A phenylalanine on one helix of the target, a DUF3024 domain-containing protein from Burkholderiales, sits at the centre of the site that this 66-residue minibinder covers. All structures and binding effects described here are computed predictions, and none has been measured.

Target sequence: MMRPTTRLGGHDLRDGVRGPHDAWPDDGPVADFTQHRIERALRDRVRYRYVRPRVEREPDGYRIESPCCSRNVDPDGGVIDIARLARDESGLWRLHARDHATRRWVEQCASRDLTALLDILCADAARVFWP

Starting binder: NPSPEEIRRAEKLFRAFLEFIEMVKNDEESLEYGKRFVEKHRGLFGEFYDEAKREVEKLLKEVRAQ

This is the structural model for those sequences.
């Protein structure tokens, strides 16, 4: 479930002030651990092994992009979005796939276990991440 | 002498590092990355450096013994 964030009187009581844990997600040293885990897992992906995906930091997670191996998705062979991993304050990760026709993120699954989500992404049994 | 802020940052870094190496404890490559990370950021770990180093080296011994 995606956690809503707000500024006043909303269900995000917290505040207008982000908590201490927010001071680290964007700091290089700690974010390096998660980026390493994602990059390491991607080496075990089943498909798209002839190109090198990239992992990009976002305020609440990571976006995975790749040179495209499908002419139907990007006839010019440019870089496309593959997946997005977002983490809320409770520690719940959500894994999204990219719907290339509509250019929207579509949530596929959620877990507090990032490794489980990375296994799903890399196996891509439903063929929804790597076109 | 480290400031209270530096100590707080070091403790948060140390806690996150311990969580990371536990998550990757069966992957020697990731533990080697963890060891390099501790050495590279010795100053940021501050008073937690020696313990962080001991913990990753302990896990390296364990994975290599399998």
């Amino acid at each position: 479930m995606m956690r809503p964030t707000t500024r006043l009187g909303g269900h995000d009581l917290r505040d207008g002030v982000r908590g201490p844990h927010d001071a680290w997600p964007d700091d290089g040293p700690v974010a390096d651990f998660t980026q390493h885990r994602i990059e390491r897992a991607l080496r075990d992906r089943v498909r798209y092994r002839y190109v090198r995906p990239r992992v990009e930091r976002e305020p609440d997670g990571y976006r995975i992009e790749s040179p495209c191996c499908s002419r139907n998705v990007d006839p010019d062979g440019g870089v496309i979005d593959i997946a997005r991993l977002a983490r809320d304050e409770s520690g719940l990760w959500r894994l999204h796939a990219r719907d290339h026709a509509t250019r929207r993120w579509v949530e596929q699954c959620a877990s507090r276990d990032l490794t489980a989500l990375l296994d799903i992404l890399c196996a891509d049994a439903a063929r929804v991440f790597w076109p | 002498n480290p400031s209270p802020e530096e100590i707080r940052r070091a403790e948060k870094l140390f806690r996150a590092f311990l969580e990371f190496i536990e998550m990757v404890k069966n992957d020697e490559e990731s533990l080697e990355y963890g060891k390099r990370f501790v050495e590279k950021h010795r100053g940021l770990f501050g008073e937690f450096y020696d313990e962080a180093k001991r913990e990753v080296e302990k896990l390296l011994k364990e994975v290599r013994a399998q």

That phenylalanine is target F33, with P29, V30 and D32 on one side and H36, R37, R40 and R43 on the other. The binder meets them with its first and second helices. Each step makes one or more swaps in the running best, which is initially the starting binder.

What happens to complex formation with E to K at position 29 and Y to F at position 33, both in the binder's second helix?

It is predicted to be about unchanged, so neither swap is kept. Binder E29 forms salt bridges with target R40 and R43, whereas lysine brings a like charge near them. Binder F33 gives up the tyrosine's hydrogen bond to the target D32 backbone and lies against target D32, F33 and H36. A loss and a gain may be cancelling.

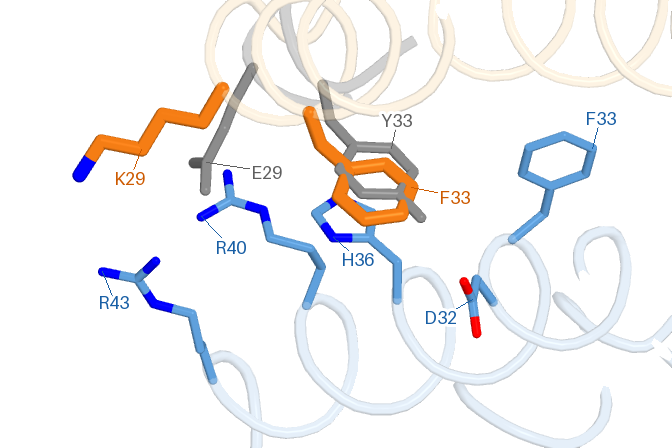
Y to F at position 33 and E to K at position 29, with old side chains gray, new ones orange, and target D32, F33, H36, R40 and R43 blue. Each close-up shows one of several predicted models, with close polar atoms joined by dashes; only those that persist from model to model count as bonds in the text.

Do R to W at position 9 and S to Y at position 30 make a gain-of-binding variant?

No, the pair is predicted to lose binding and is dropped. Position 9, in the first helix, moves from target W24 to V30. Position 30 trades its hydrogen bond to target H36 for contact with R40 and R43, and binder E29 loses its salt bridges. The bulky tyrosine may crowd them out, though neither swap is tested alone.

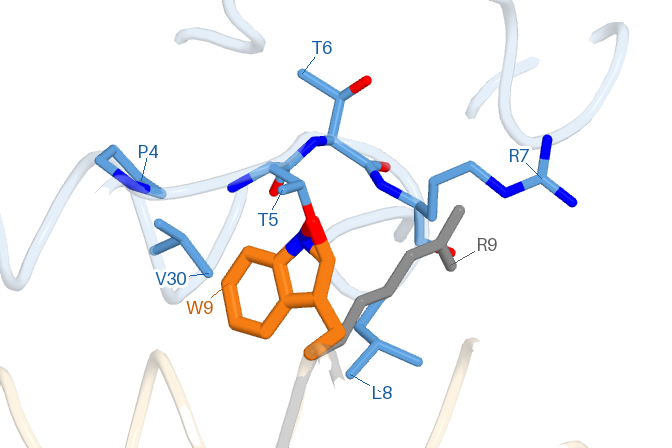
R to W at position 9 near target V30 and P4 through L8, with the old binder laid onto the new pose.

Should I expect S to T at position 30 with F to V at position 37 to boost binding?

No, expect a steep decline; the running best stands. Binder S30 hydrogen-bonds to target H36, and binder F37 covers target P29, D32 and F33. The variant cannot be placed reliably on the target. Both new side chains branch close to the backbone, which may strain the second helix.

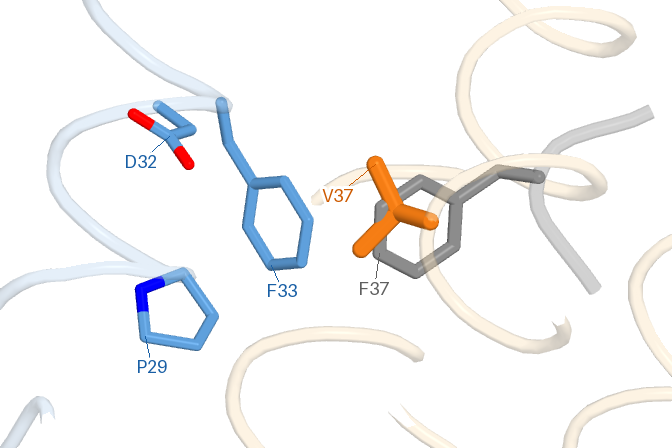
F to V at position 37, with target P29, D32 and F33.

Is Y to F at position 33, on its own, harmful or helpful to the complex?

Helpful, by prediction, and it becomes the running best. Without its hydroxyl, the ring loses the hydrogen bond but rests on target D32 and F33 as well as H36, while binder H41 reaches target P29. Close packing seems worth more here than that bond. The result also suggests that lysine at binder position 29 cancels this benefit in the first step.

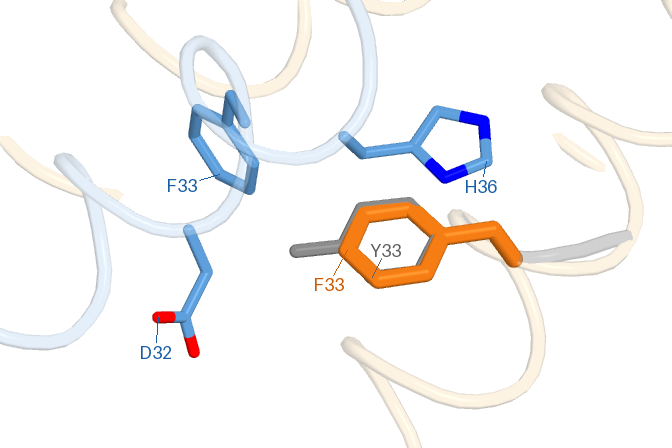
Y to F at position 33 beside target D32, F33 and H36, with the old binder laid onto the new pose.

What verdict does F to N at position 33 earn?

Very unfavourable; predicted binding falls sharply and the phenylalanine stays. No dependable bound arrangement emerges. A small polar amide probably cannot replace the broad ring lying across target D32, F33 and H36.

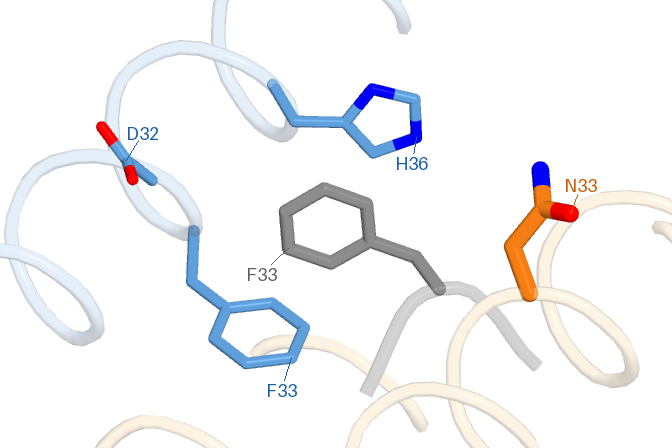
F to N at position 33, with target D32, F33 and H36.

How does F to Q at position 37 affect complex formation?

Complex formation is predicted to be favoured, and the swap is carried forward. The old ring touches target P29, D32 and F33, while glutamine keeps only F33. The binder settles differently, with its L13 against target P29 and F33. A flexible polar side chain may suit the neighbourhood of acidic D32, although the contacts alone do not explain the gain.

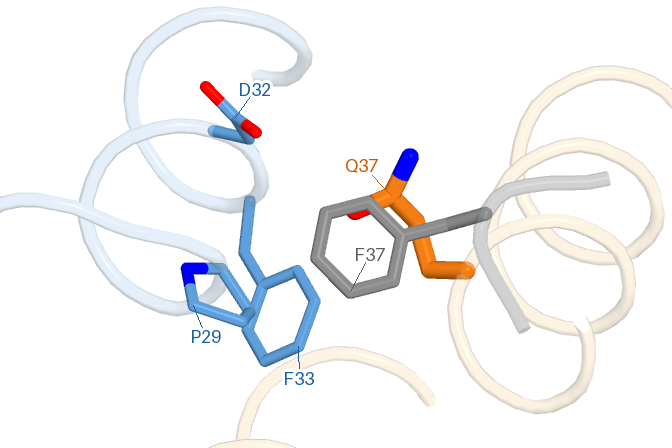
F to Q at position 37, with target P29, D32 and F33.

Does Q to M at position 37, together with L to V at position 44, count as a gain of binding?

No, modelled binding drops, and both swaps are left behind. Methionine touches target D32 as well as F33, but valine, farther along the second helix, loses the leucine's hold on target P29. Either a nonpolar group beside an acid or the shorter reach could be responsible.

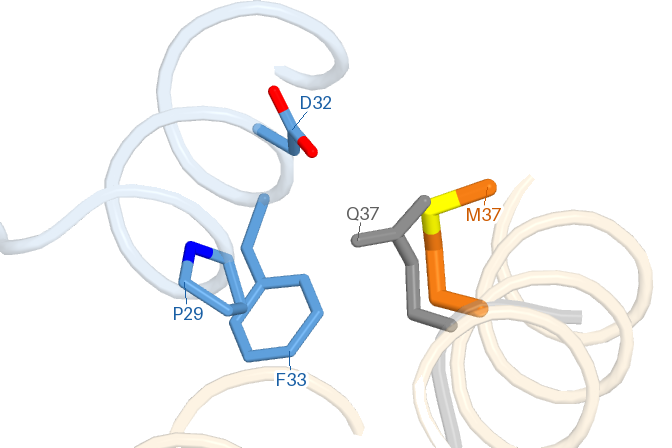
Q to M at position 37, with target P29, D32 and F33.

Is a boost likely from F to V at position 33?

No, expect a large decline, so the running best is unchanged. Valine still meets target H36 but no longer reaches target D32 or F33, and the binder shifts. Being hydrophobic is apparently not enough without the ring's size.

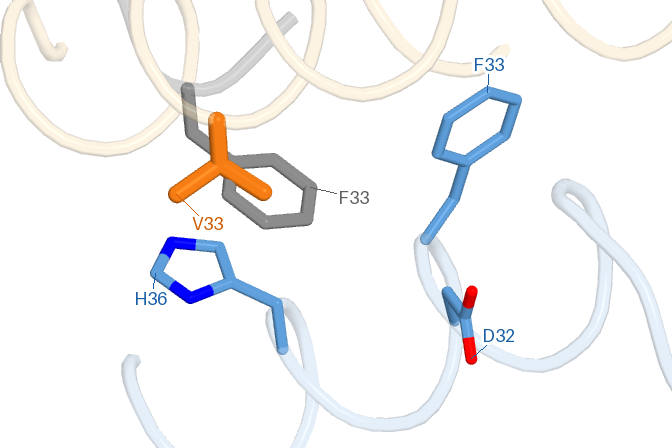
F to V at position 33, with target D32, F33 and H36.

Does F to T at position 33 help or harm the complex?

It is predicted to do severe harm and is set aside. The ring's contacts with target D32, F33 and H36 give way to a complex too uncertain to interpret. Threonine is as short as valine and more polar, which fits a need for a large, flat side chain.

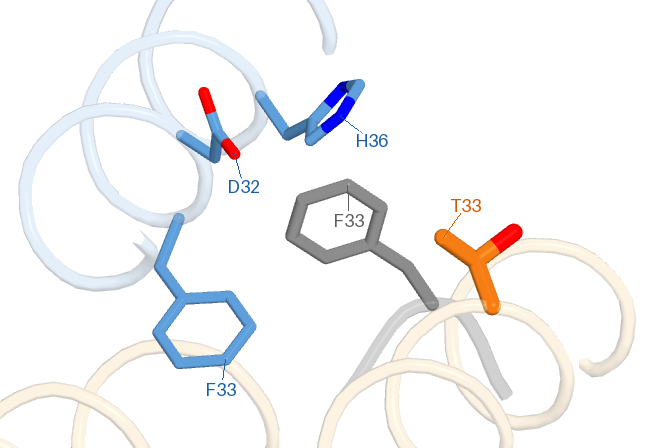
F to T at position 33, with target D32, F33 and H36.

What is the verdict on L to F at position 44?

Neutral; computed binding is flat, and leucine remains. Binder L44 leans on target P29, whereas phenylalanine finds no lasting partner in the shifted complex. That contact with P29 therefore looks dispensable here.

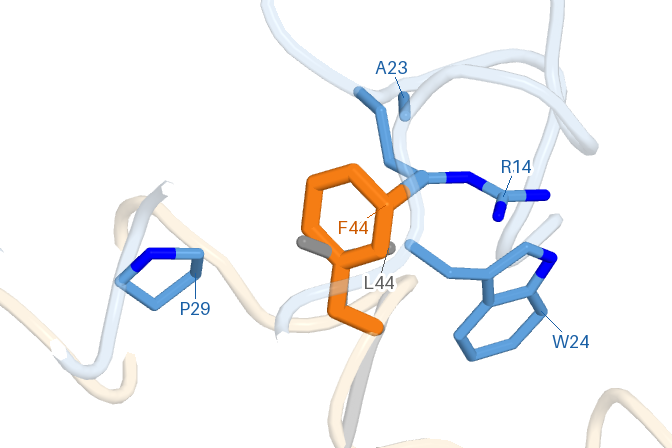
L to F at position 44 near target R14, A23, W24 and P29, with the old binder laid onto the new pose.

What does E to Y at position 29 do to complex formation?

Complex formation is predicted to be strongly disfavoured, so glutamate stays. Uncharged tyrosine cannot form the salt bridges to target R40 and R43, and the binder finds no convincing placement. Lysine also removes those bridges at a seemingly milder cost, so the ring's bulk may add to the damage.

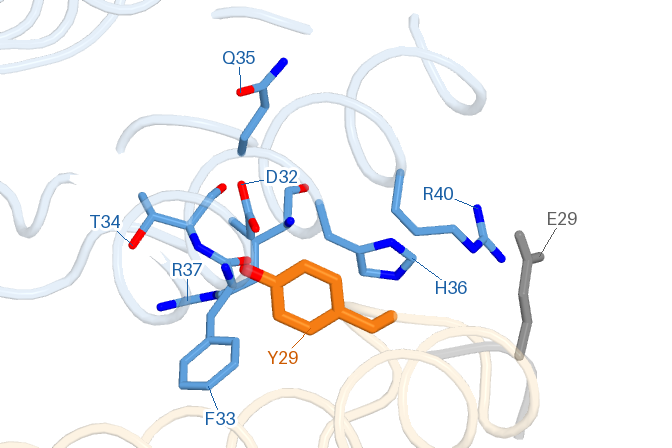
E to Y at position 29 near target D32 through R37 and R40, with the variant laid onto the earlier design's pose.

Should R to L at position 9 be considered a gain-of-binding variant?

No, it is predicted to be neutral and is not kept. In the running best, binder R9 has no consistent contact with the target. Leucine reaches target W24 as the binder shifts, but this peripheral contact appears to add little.

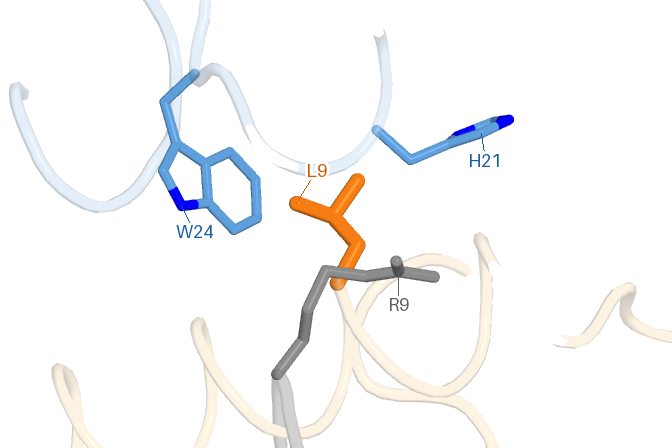
R to L at position 9, with target H21 and W24.

Should I expect stronger binding from F to H at position 17?

No, expect little change, and the running best stands. Either ring on the first helix lies against target F33. Elsewhere, binder K12 gains a salt bridge to target D26, binder Q37 a hydrogen bond to target D32, and binder A16 a contact with target F33. Binder L13 and L44 let go of target F33 and P29 respectively, perhaps offsetting those gains.

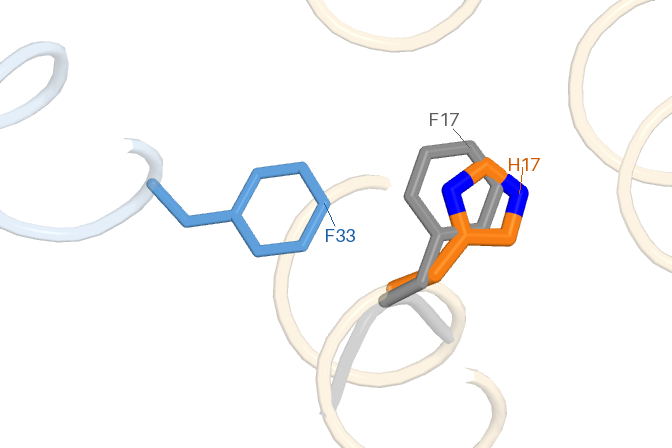
F to H at position 17 beside target F33, with the old binder laid onto the new pose.

Are M to A at position 23 and H to K at position 41 together harmful or helpful?

Helpful in the prediction, and both join the running best. Alanine only grazes target R37, where methionine rests against it. Lysine keeps the histidine's contact with target P29 and adds a salt bridge to D32, while the shifted binder pairs its E19 with target R87. The new charge pairs plausibly explain the gain, but neither swap can be credited alone.

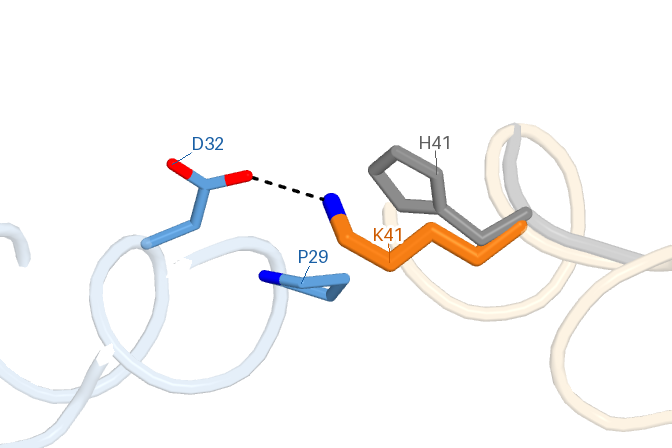
H to K at position 41 beside target P29 and D32, with the old binder laid onto the new pose.

How would you judge S to N at position 30?

Neutral; predicted binding is level, so serine stays. Asparagine preserves the hydrogen bond to target H36 and also touches R40, but binder F20 loses contact with H36. The exchange seems roughly even.

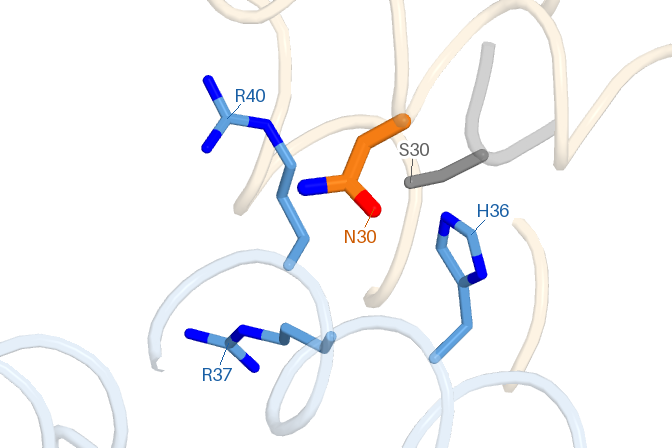
S to N at position 30, with target H36, R37 and R40.

How does complex formation respond to F to V at position 33 with L to I at position 44?

It is predicted to be disfavoured, and the pair is dropped. Isoleucine keeps the contact with target P29, but valine again holds only target H36. Binder L13, A23 and F45 pick up contacts, while binder V24 leaves target R37 and the salt bridges to target R87 and R40 break. The earlier valine result makes the missing ring the likelier cause.

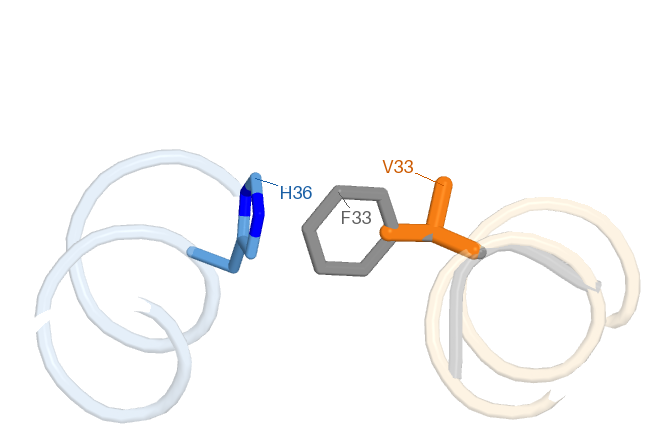
F to V at position 33 beside target H36, with the old binder laid onto the new pose.

Is S to T at position 30, by itself, a gain-of-binding swap?

No, modelled binding is about the same, and serine is retained. Threonine only brushes target H36 and R40, without the hydrogen bond, and binder F20 slips off H36. This tolerance points to valine at position 37 as the trouble in the earlier pairing, though the surrounding design now differs.

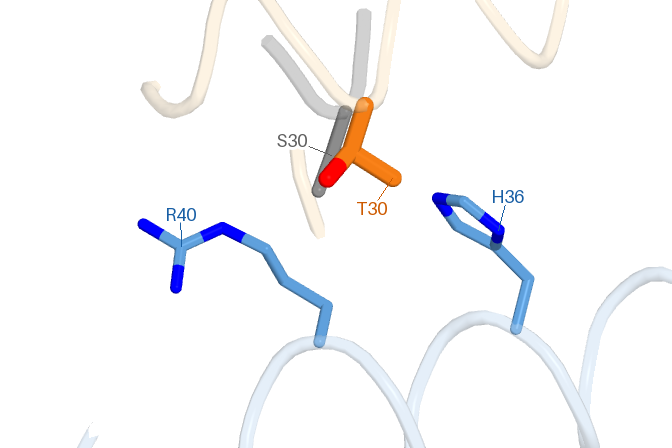
S to T at position 30, with target H36 and R40.

Which design comes out best overall?

It carries Y to F at position 33, F to Q at position 37, M to A at position 23 and H to K at position 41. It ranks far above the start, with a confidently predicted interface.

Final binder: NPSPEEIRRAEKLFRAFLEFIEAVKNDEESLEFGKRQVEKKRGLFGEFYDEAKREVEKLLKEVRAQ

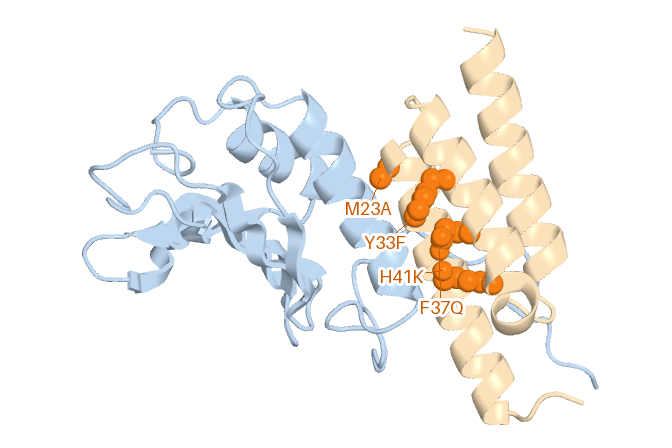
The final complex, with the target pale blue, the binder pale orange and side chains that differ from the start as orange spheres.

What does this target want from a binder?

The predictions favour a largely nonpolar cover over target F33 and its neighbours, built from binder L13, A16, F17, F20, V24 and especially F33. Around it they favour complementary charges: binder D27 and E29 at target R40, E29 also at target R43, binder E19 at target R87 and binder K41 at target D32. Glutamine fares best at binder position 37, and small polar side chains suit position 30, while positions 9, 17 and 44 allow some variation. The changes to avoid are a small side chain at position 33 and replacement of the acid at position 29, along with, less certainly, a bulky ring at position 30 or valine at position 37.